Side-chain chemistry at a minibinder interface with endonuclease YncB

A binder for this site on endonuclease YncB, a thermonuclease-family protein from Alphaproteobacteria, faces two kinds of chemistry at once. Lysine and arginine side chains, whose charges are well solvated by water, lie among methionine, leucine and valine side chains that favor burial. Covering such a surface means shielding its nonpolar parts without stranding its charges.

The target sequence is: MKKLLLILILGFLTSNTSFADSLRVVDGDTIVLNGEKIRFSGIDTPELKQTCMQEDQEVGCGMSAKMLLVKKIGNNTPKCISEGKDVYKRTLAECFVNGESLSKFLVRSGYAFAYRKYSTKFVKDEEFARANKLGMWAMMFQYPWDFRKAS

The starting design, a 65-residue minibinder, is: DDEDDELDEDEKEMLMEFLQMIADGADPNSPKFKAYASGFTQNTAQFYYRNDPEFREFAQKLLAQ

A model of the two together, with the target as the first chain:
């Protein structure tokens, strides 16, 4: 069973693919959509390898943020409104699925933070998540920008 | 980033870890397995298989076990 599941997964990796849109979710605030690298503006999510502590257990909060974004997008193609480019040539944008902001969703889930140095747009959404102890607000965590400095 | 924007070393390493978990018979109902299974799409796995020789060799070695 274990080897058969692995064989099926890896056999699928070699199959032909070609679809109208391609999407890769890199982490909770970065996607590649049809070859364009997009960074969600005004928020910051835990780094992909970032961990948090919940009830004395180490948990992968970066991977959780990525997973929530993948699930929220589902089979939809995000529609992104560009706000410019950063120094790494990533498009800074707010992206939407079915009219719902992905950034707002992630901040309200407690897996993204309002990056107040650049925008106050999501501050109320973060206050909602904090007040309700959602996501990382129920954990011991470092802010993503602090994690990056310590790394 | 000053590197290839299409490749992410952390994403690659975590995807390799996921494949190893599958090969090792990890519990599919565990929270870690479910997070990895939900967080990695087929498009991502195919991207690394097609574009990264190290990932491709790793995946092929797992199949040979």
């Amino acid at each position: 069973m274990k080897k058969l599941l692995l064989i099926l997964i890896l056999g699928f990796l070699t199959s032909n693919t070609s679809f109208a849109d391609s999407l890769r979710v890199v982490d909770g605030d970065t996607i590649v959509l049809n070859g364009e690298k997009i960074r969600f503006s005004g928020i910051d999510t835990p780094e992909l390898k970032q961990t948090c502590m919940q009830e004395d257990q180490e948990v992968g909060c970066g991977m959780s943020a990525k997973m929530l974004l993948v699930k929220k997008i589902g089979n939809n193609t995000p529609k992104c409104i560009s706000e410019g480019k950063d120094v790494y040539k990533r498009t800074l944008a707010e992206c939407f699925v079915n009219g719902e902001s992905l950034s707002k969703f992630l901040v309200r889930s407690g897996y993204a933070f309002a990056y107040r140095k650049y925008s106050t747009k999501f501050v109320k959404d973060e206050e909602f998540a904090r007040a309700n102890k959602l996501g990382m607000w129920a954990m011991m965590f470092q802010y993503p920008w602090d994690f990056r400095k310590a790394s | 980033d000053d590197e290839d924007d299409e490749l992410d070393e952390d994403e690659k390493e975590m995807l390799m870890e996921f494949l190893q978990m599958i090969a090792d018979g990890a519990d599919p109902n565990s929270p870690k397995f479910k997070a990895y299974a939900s967080g990695f799409t087929q498009n991502t796995a195919q991207f690394y298989y097609r574009n990264d020789p190290e990932f491709r060799e790793f995946a092929q070695k797992l199949l040979a076990q």

All structures are computed, and calculation rather than measurement decides whether a substitution strengthens, weakens or maintains binding. Each round modifies the best design so far and is compared with it.

The first round makes the substitution D10E, which appears to impair predicted binding. In the starting design, D10 on the binder's second helix lies against target K49 and forms a salt bridge with it. Glutamate keeps the negative charge but carries it one methylene farther out, and the variant has no reliably modelled bound position. A plausible inference is that this pairing depends on reach as well as charge. D10 is retained.

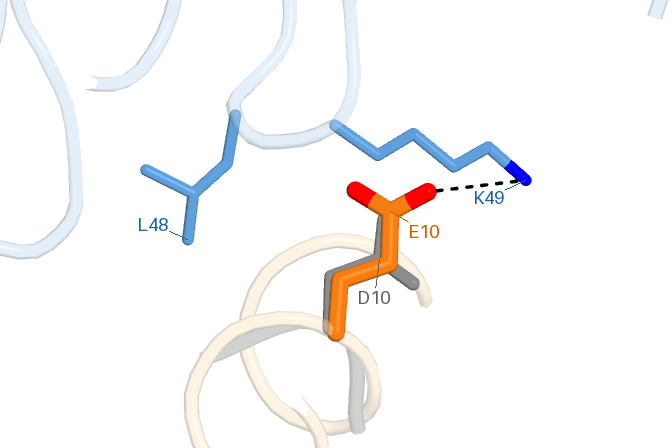
D10E beside target L48 and K49, with the old side chain in gray, the new one in orange and the target's residues in blue. Each close-up shows one of several predicted models, with close polar atoms joined by dashes; a bond that most other predictions lack is treated as absent in the text.

For E11G together with E13Q, predicted binding goes down sharply. Both positions are on the second helix, where binder E11 forms salt bridges with target R24 and K66 and rests against V26 and L48, while binder E13 pairs with target K49. Glycine removes the first side chain, glutamine neutralizes the second, and the complex can no longer be modelled with confidence. Lost charge pairing is a likely cause, perhaps compounded by glycine's low helix propensity, but the two effects cannot be separated. Both glutamates stay.

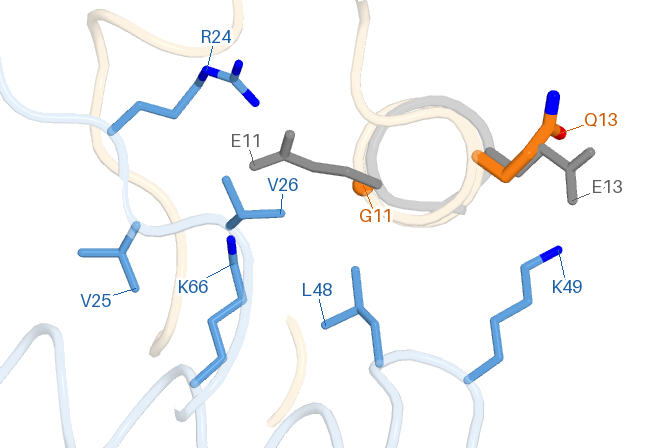
E11G and E13Q, with the variant laid onto the earlier design's pose, among target R24, V25, V26, L48, K49 and K66.

If we introduce F40M, we can expect much looser binding. Binder F40 sits in the loop after the third helix and lies against target M63 and K66. Methionine is also hydrophobic, but it offers a flexible chain in place of a broad, rigid ring. The variant's placement is uncertain, so we can only infer that this patch needs the shape of the ring as well as its nonpolar character. F40 is kept.

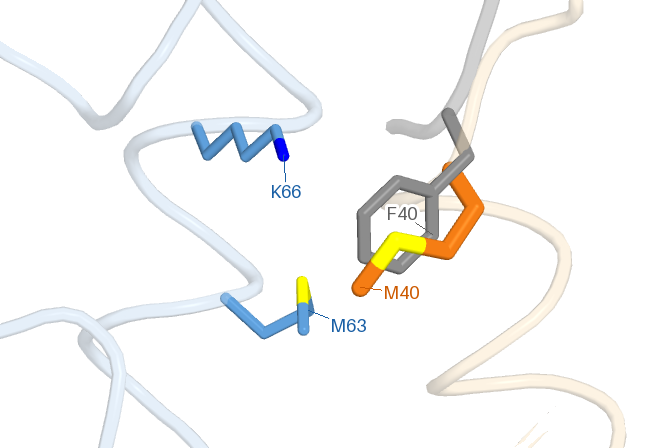
F40M with target M63 and K66.

The computed change in binding for D5Q is essentially nil. Binder D5, on the first helix, only grazes target K37 and Y88, and the glutamine makes similarly faint contact with target G35. Elsewhere, binder Q42 gains a hydrogen bond to the backbone of target L8, and the backbone of binder L63 gains one to target K3, with no evident net benefit. The side chain at binder position 5 seems peripheral, and the substitution is not carried forward.

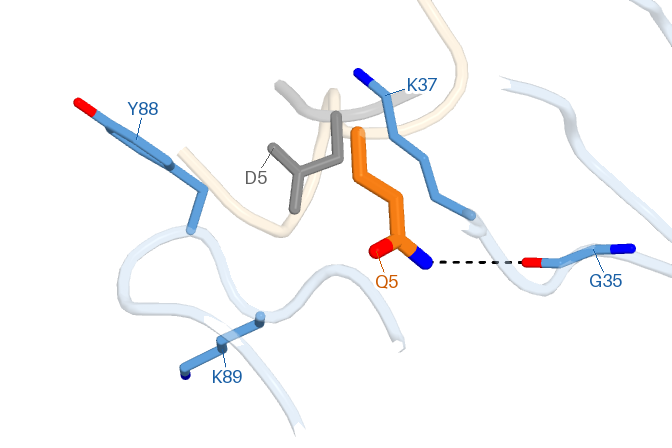
D5Q near target G35, K37, Y88 and K89.

Combining F47L with L63F appears, in the model, to weaken binding. Binder F47, on the fourth helix, lies against target R24, and binder L63, on the fifth, touches target I7. An aromatic face suits arginine's flat, cationic end in a way that leucine cannot, while a ring at binder position 63 may fit the target's N-terminal helix less well. With no trustworthy structure for the variant, either explanation remains possible, and neither substitution is adopted.

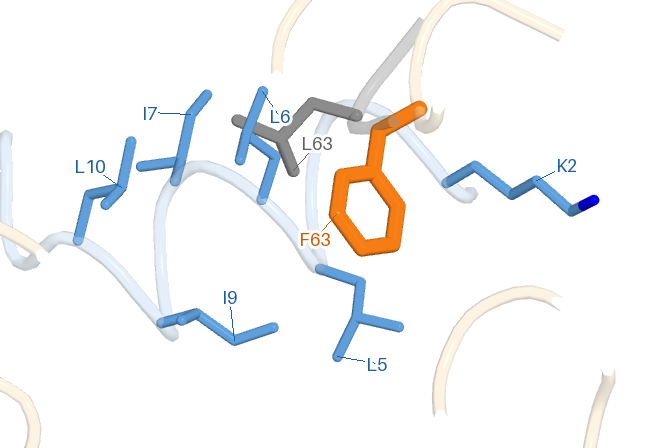
L63F with target K2, L5, L6, I7, I9 and L10.

With T41L and T44L, predicted binding falls steeply. Binder T41, in the loop before the fourth helix, contacts target V70, and binder T44, within that helix, contacts target R24. Each leucine adds bulk and removes a hydroxyl, and no well-defined complex emerges. The larger side chains may crowd the interface or disturb the start of the helix, where threonine often supports the backbone through hydrogen bonds. Both threonines remain.

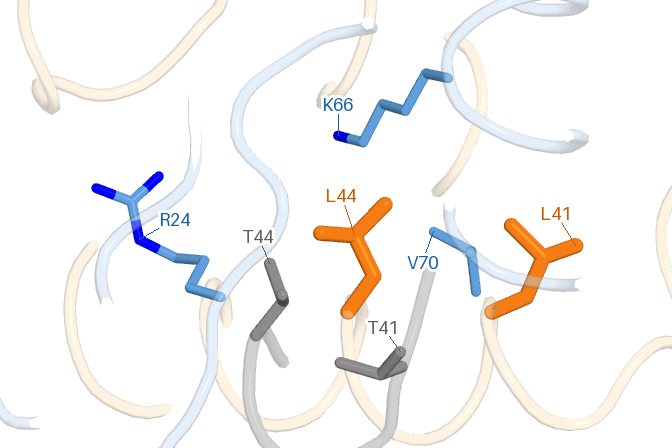
T41L and T44L near target R24, K66 and V70.

If we make the substitution G39W, the prediction is far looser binding. Binder G39, at the end of the third helix, lies just within reach of target M63, K66, M67 and V70. Tryptophan is chemically compatible with these largely nonpolar neighbors, yet the variant finds no convincing position on the target. The binder's backbone probably approaches too closely here to leave room for an indole ring. The substitution is discarded.

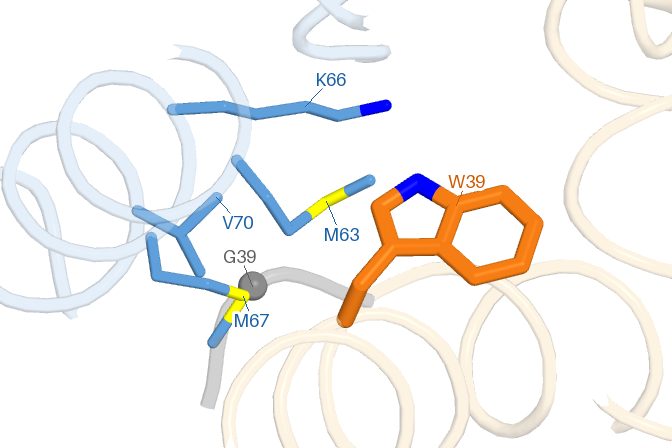
G39W among target M63, K66, M67 and V70.

For G39E, the computed change in binding is a large decrease. Glutamate could in principle pair with target K66, which the glycine only brushes, but the modelled complex is too uncertain to support such a bridge. Limited space is again a reasonable explanation, with the added cost of burying a charge beside methionines and valine. The starting design is still the best design so far.

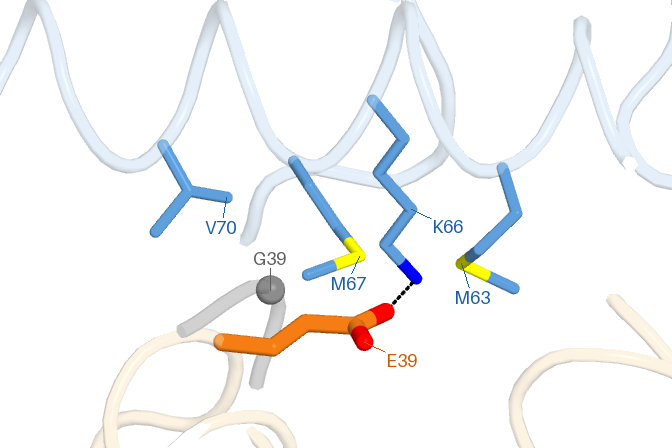
G39E among target M63, K66, M67 and V70.

A35L appears to improve predicted binding greatly. On the third helix, binder A35 makes only glancing contact with target M63, whereas leucine reaches target G60, M63, S64 and M67. It seems to fill space that alanine leaves open, burying nonpolar surface against the methionines. Farther away, binder Q46 moves from target L13 to G11, and binder L63 loses its contact with target I7. The A35L variant becomes the best design so far.

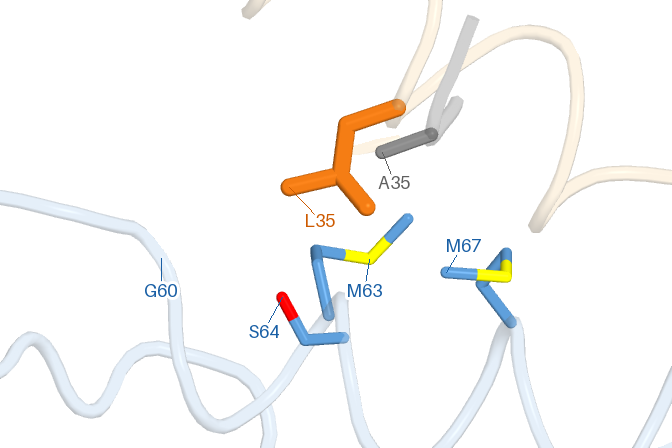
A35L with target G60, M63, S64 and M67.

In the case of S38G, predicted binding drops a long way. Binder S38, about one helical turn from the new leucine, rests against target M67. Glycine has no side chain to make that contact, and the variant cannot be placed reliably. The added backbone flexibility may also loosen the third helix, which would help explain so large an effect from so small a change. S38 is retained.

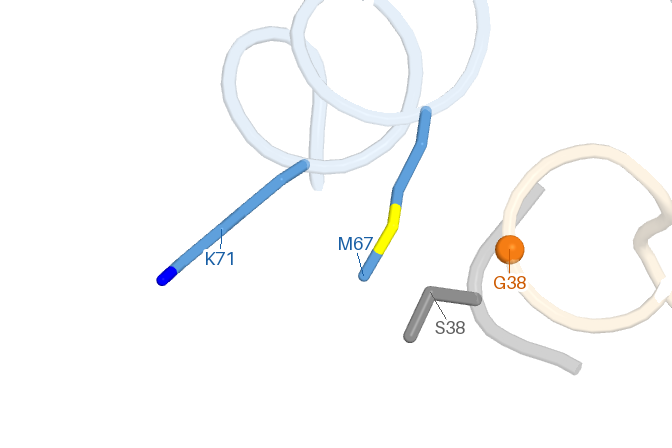
S38G beside target M67 and K71.

If we introduce F47E, we can expect looser binding. The glutamate on the fourth helix preserves the phenylalanine's contact with target R24 and adds a salt bridge to it, so the contacts alone do not explain the loss. One possibility is that this arginine, already paired with binder E11, gains less from another carboxylate than from an aromatic cover. F47 stays.

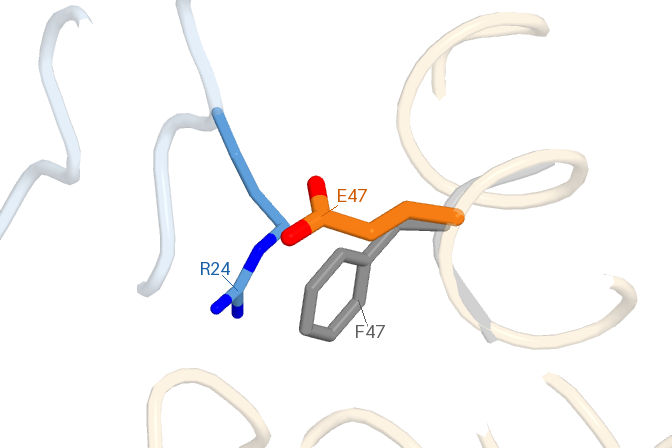
F47E with target R24.

The change computed for L35F is a large decrease in binding. Like leucine, the phenylalanine contacts target G60, M63 and S64, but it no longer engages M67. A new hydrogen bond from the backbone of binder G39 to target K66 evidently does not compensate. The branched leucine probably follows this surface better than a flat ring does, which suggests that fit matters more than bulk. L35 is kept.

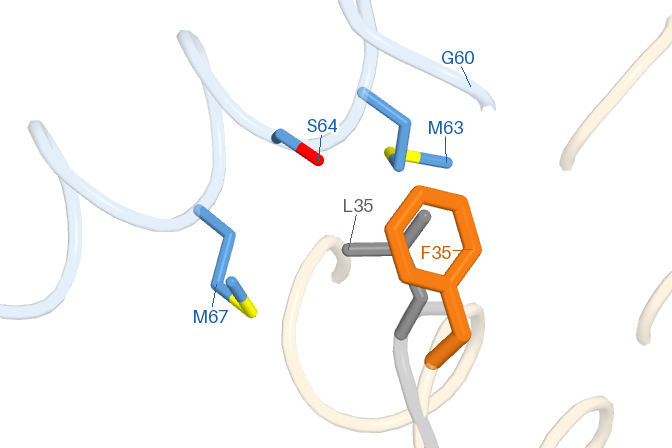
L35F with target G60, M63, S64 and M67.

M14L appears to strengthen binding in the model. Before and after the substitution, this residue on the second helix lies against target L48, K49 and M63, so no new partner accounts for the gain. Leucine has fewer rotatable bonds than methionine and may make the same contacts at a lower entropic cost. M14L joins A35L in the best design so far.

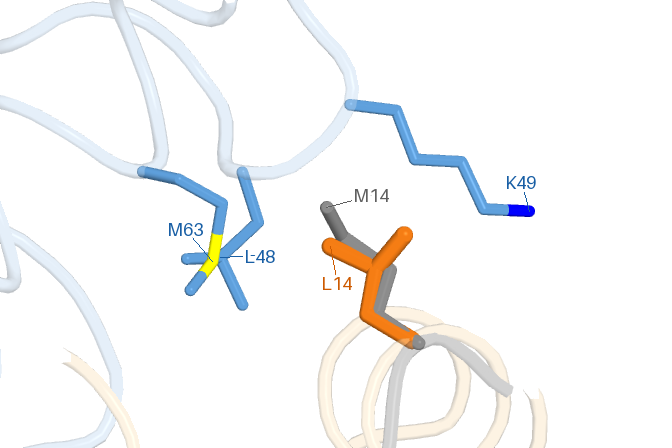
M14L among target L48, K49 and M63.

For K34Q together with G39A, predicted binding goes up. Both lie on the third helix, where binder position 34 has no persistent target contact as either lysine or glutamine. At binder position 39, alanine turns glycine's marginal contacts into packing against target K66 and M67. A methyl group plausibly fits where tryptophan and glutamate do not, and alanine also favors helix formation. K34Q could nevertheless contribute, for instance by removing a positive charge from a binder that faces a basic site, and neither substitution is tested alone. Both are carried forward.

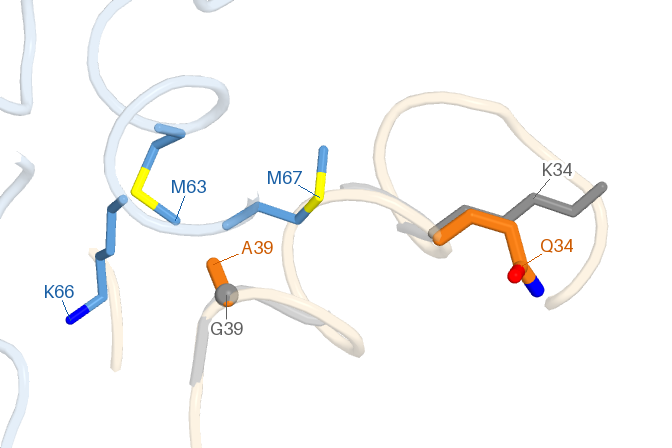
G39A and K34Q, shown with target M63, K66 and M67.

If we combine T41W with T44Y, the prediction is much looser binding. In the best design so far, binder T41 only skims target V70, while binder T44 still lies against target R24. With aromatic side chains at both positions, the bound arrangement becomes uncertain. This echoes the earlier leucine pair and suggests that the junction of loop and helix needs a small or hydroxyl-bearing residue in at least one of these places. The threonines are retained.

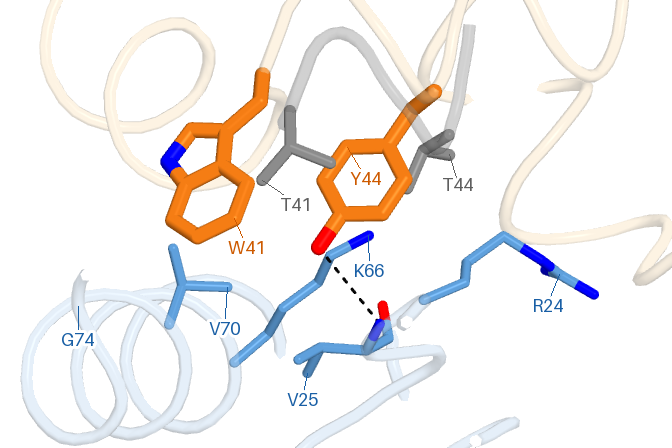
T41W and T44Y near target R24, V25, K66, V70 and G74.

For L14Y, the computed effect is a large loss of binding. Binder L14 fits among target L48, K49 and M63, whereas the tyrosine variant yields no dependable complex. Since both methionine and leucine are accommodated, the space probably suits a medium-sized nonpolar chain and has difficulty accepting a rigid ring tipped with a hydroxyl. L14 remains.

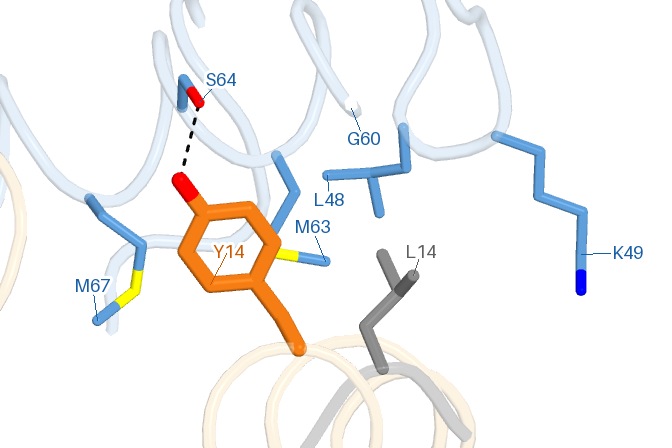
L14Y with target L48, K49, G60, M63, S64 and M67.

E11R appears to impair predicted binding severely. Binder E11 bridges target R24 and K66 while touching V26 and L48, and the arginine variant has no credible placement. A longer, positive side chain between these basic residues would be expected to exchange attraction for repulsion. Unlike the earlier double substitution, this round isolates binder position 11 and supports the importance of its glutamate, which is kept.

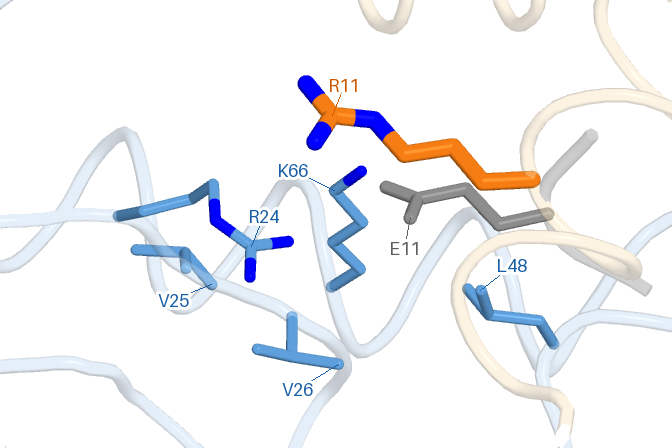
E11R among target R24, V25, V26, L48 and K66.

If we introduce A45Y and Y48D, we can expect far looser binding. On the fourth helix, binder A45 lies against target I9 and binder Y48 forms a hydrogen bond with target R24, but neither replacement holds a lasting contact. The binder shifts on the target, and although its L7 now meets target R24, it loses the backbone hydrogen bond from its D5 to target K37, the contact of its D8 with target V26, and the salt bridge from its E11 to target K66. Added bulk at one position, the lost tyrosine at the other, or both could drive this rearrangement. Neither substitution is adopted.

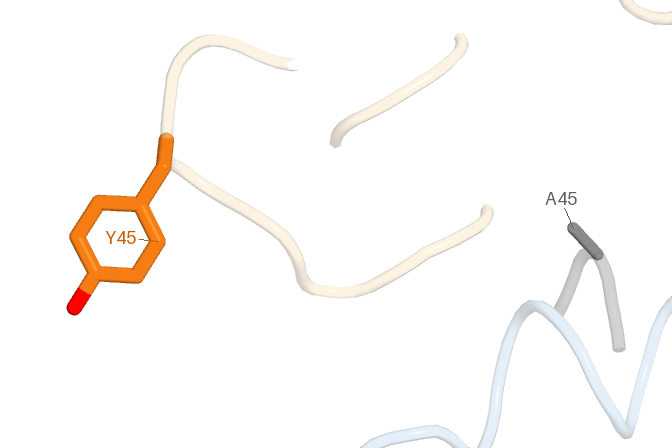
A45Y, with the old binder laid onto the new pose and no target residue close enough to be drawn.

The best design overall carries M14L, K34Q, A35L and G39A. Its interface is modelled with confidence, and it is predicted to bind far better than the starting design.

Its sequence is: DDEDDELDEDEKELLMEFLQMIADGADPNSPKFQLYASAFTQNTAQFYYRNDPEFREFAQKLLAQ

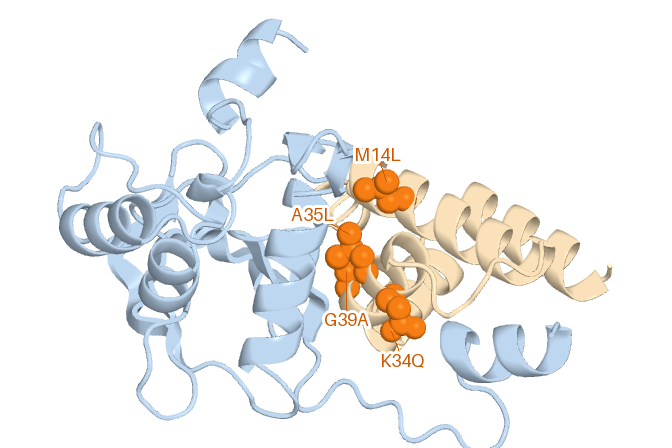
The whole final complex, with the target in pale blue, the binder in pale orange and the side chains that differ from the start as orange spheres.

The predictions favor a binder that meets this target's basic residues with well-placed acids and its methionines with closely fitted nonpolar groups. On the second helix, this means glutamate at position 11 between target R24 and K66, aspartate at 10 and glutamate at 13 beside target K49, and leucine at 14 against target L48 and M63. On the third helix and the following loop, leucine at 35, serine at 38, alanine at 39 and phenylalanine at 40 cover the target helix bearing M63, K66 and M67. On the fourth helix, phenylalanine at 47 is preferred to an acid against target R24, while support for binder T41, T44, A45 and Y48, as for E13 and A39, comes from paired substitutions.

The same predictions argue against reversing the charge at binder position 11, lengthening the acid at 10, placing aromatic rings at 14 or 35, using glycine at 38, putting a large or charged residue at 39, exchanging the ring at 40 for methionine, or enlarging both threonines. Added hydrophobic volume is favored only where the target appears to have room for it.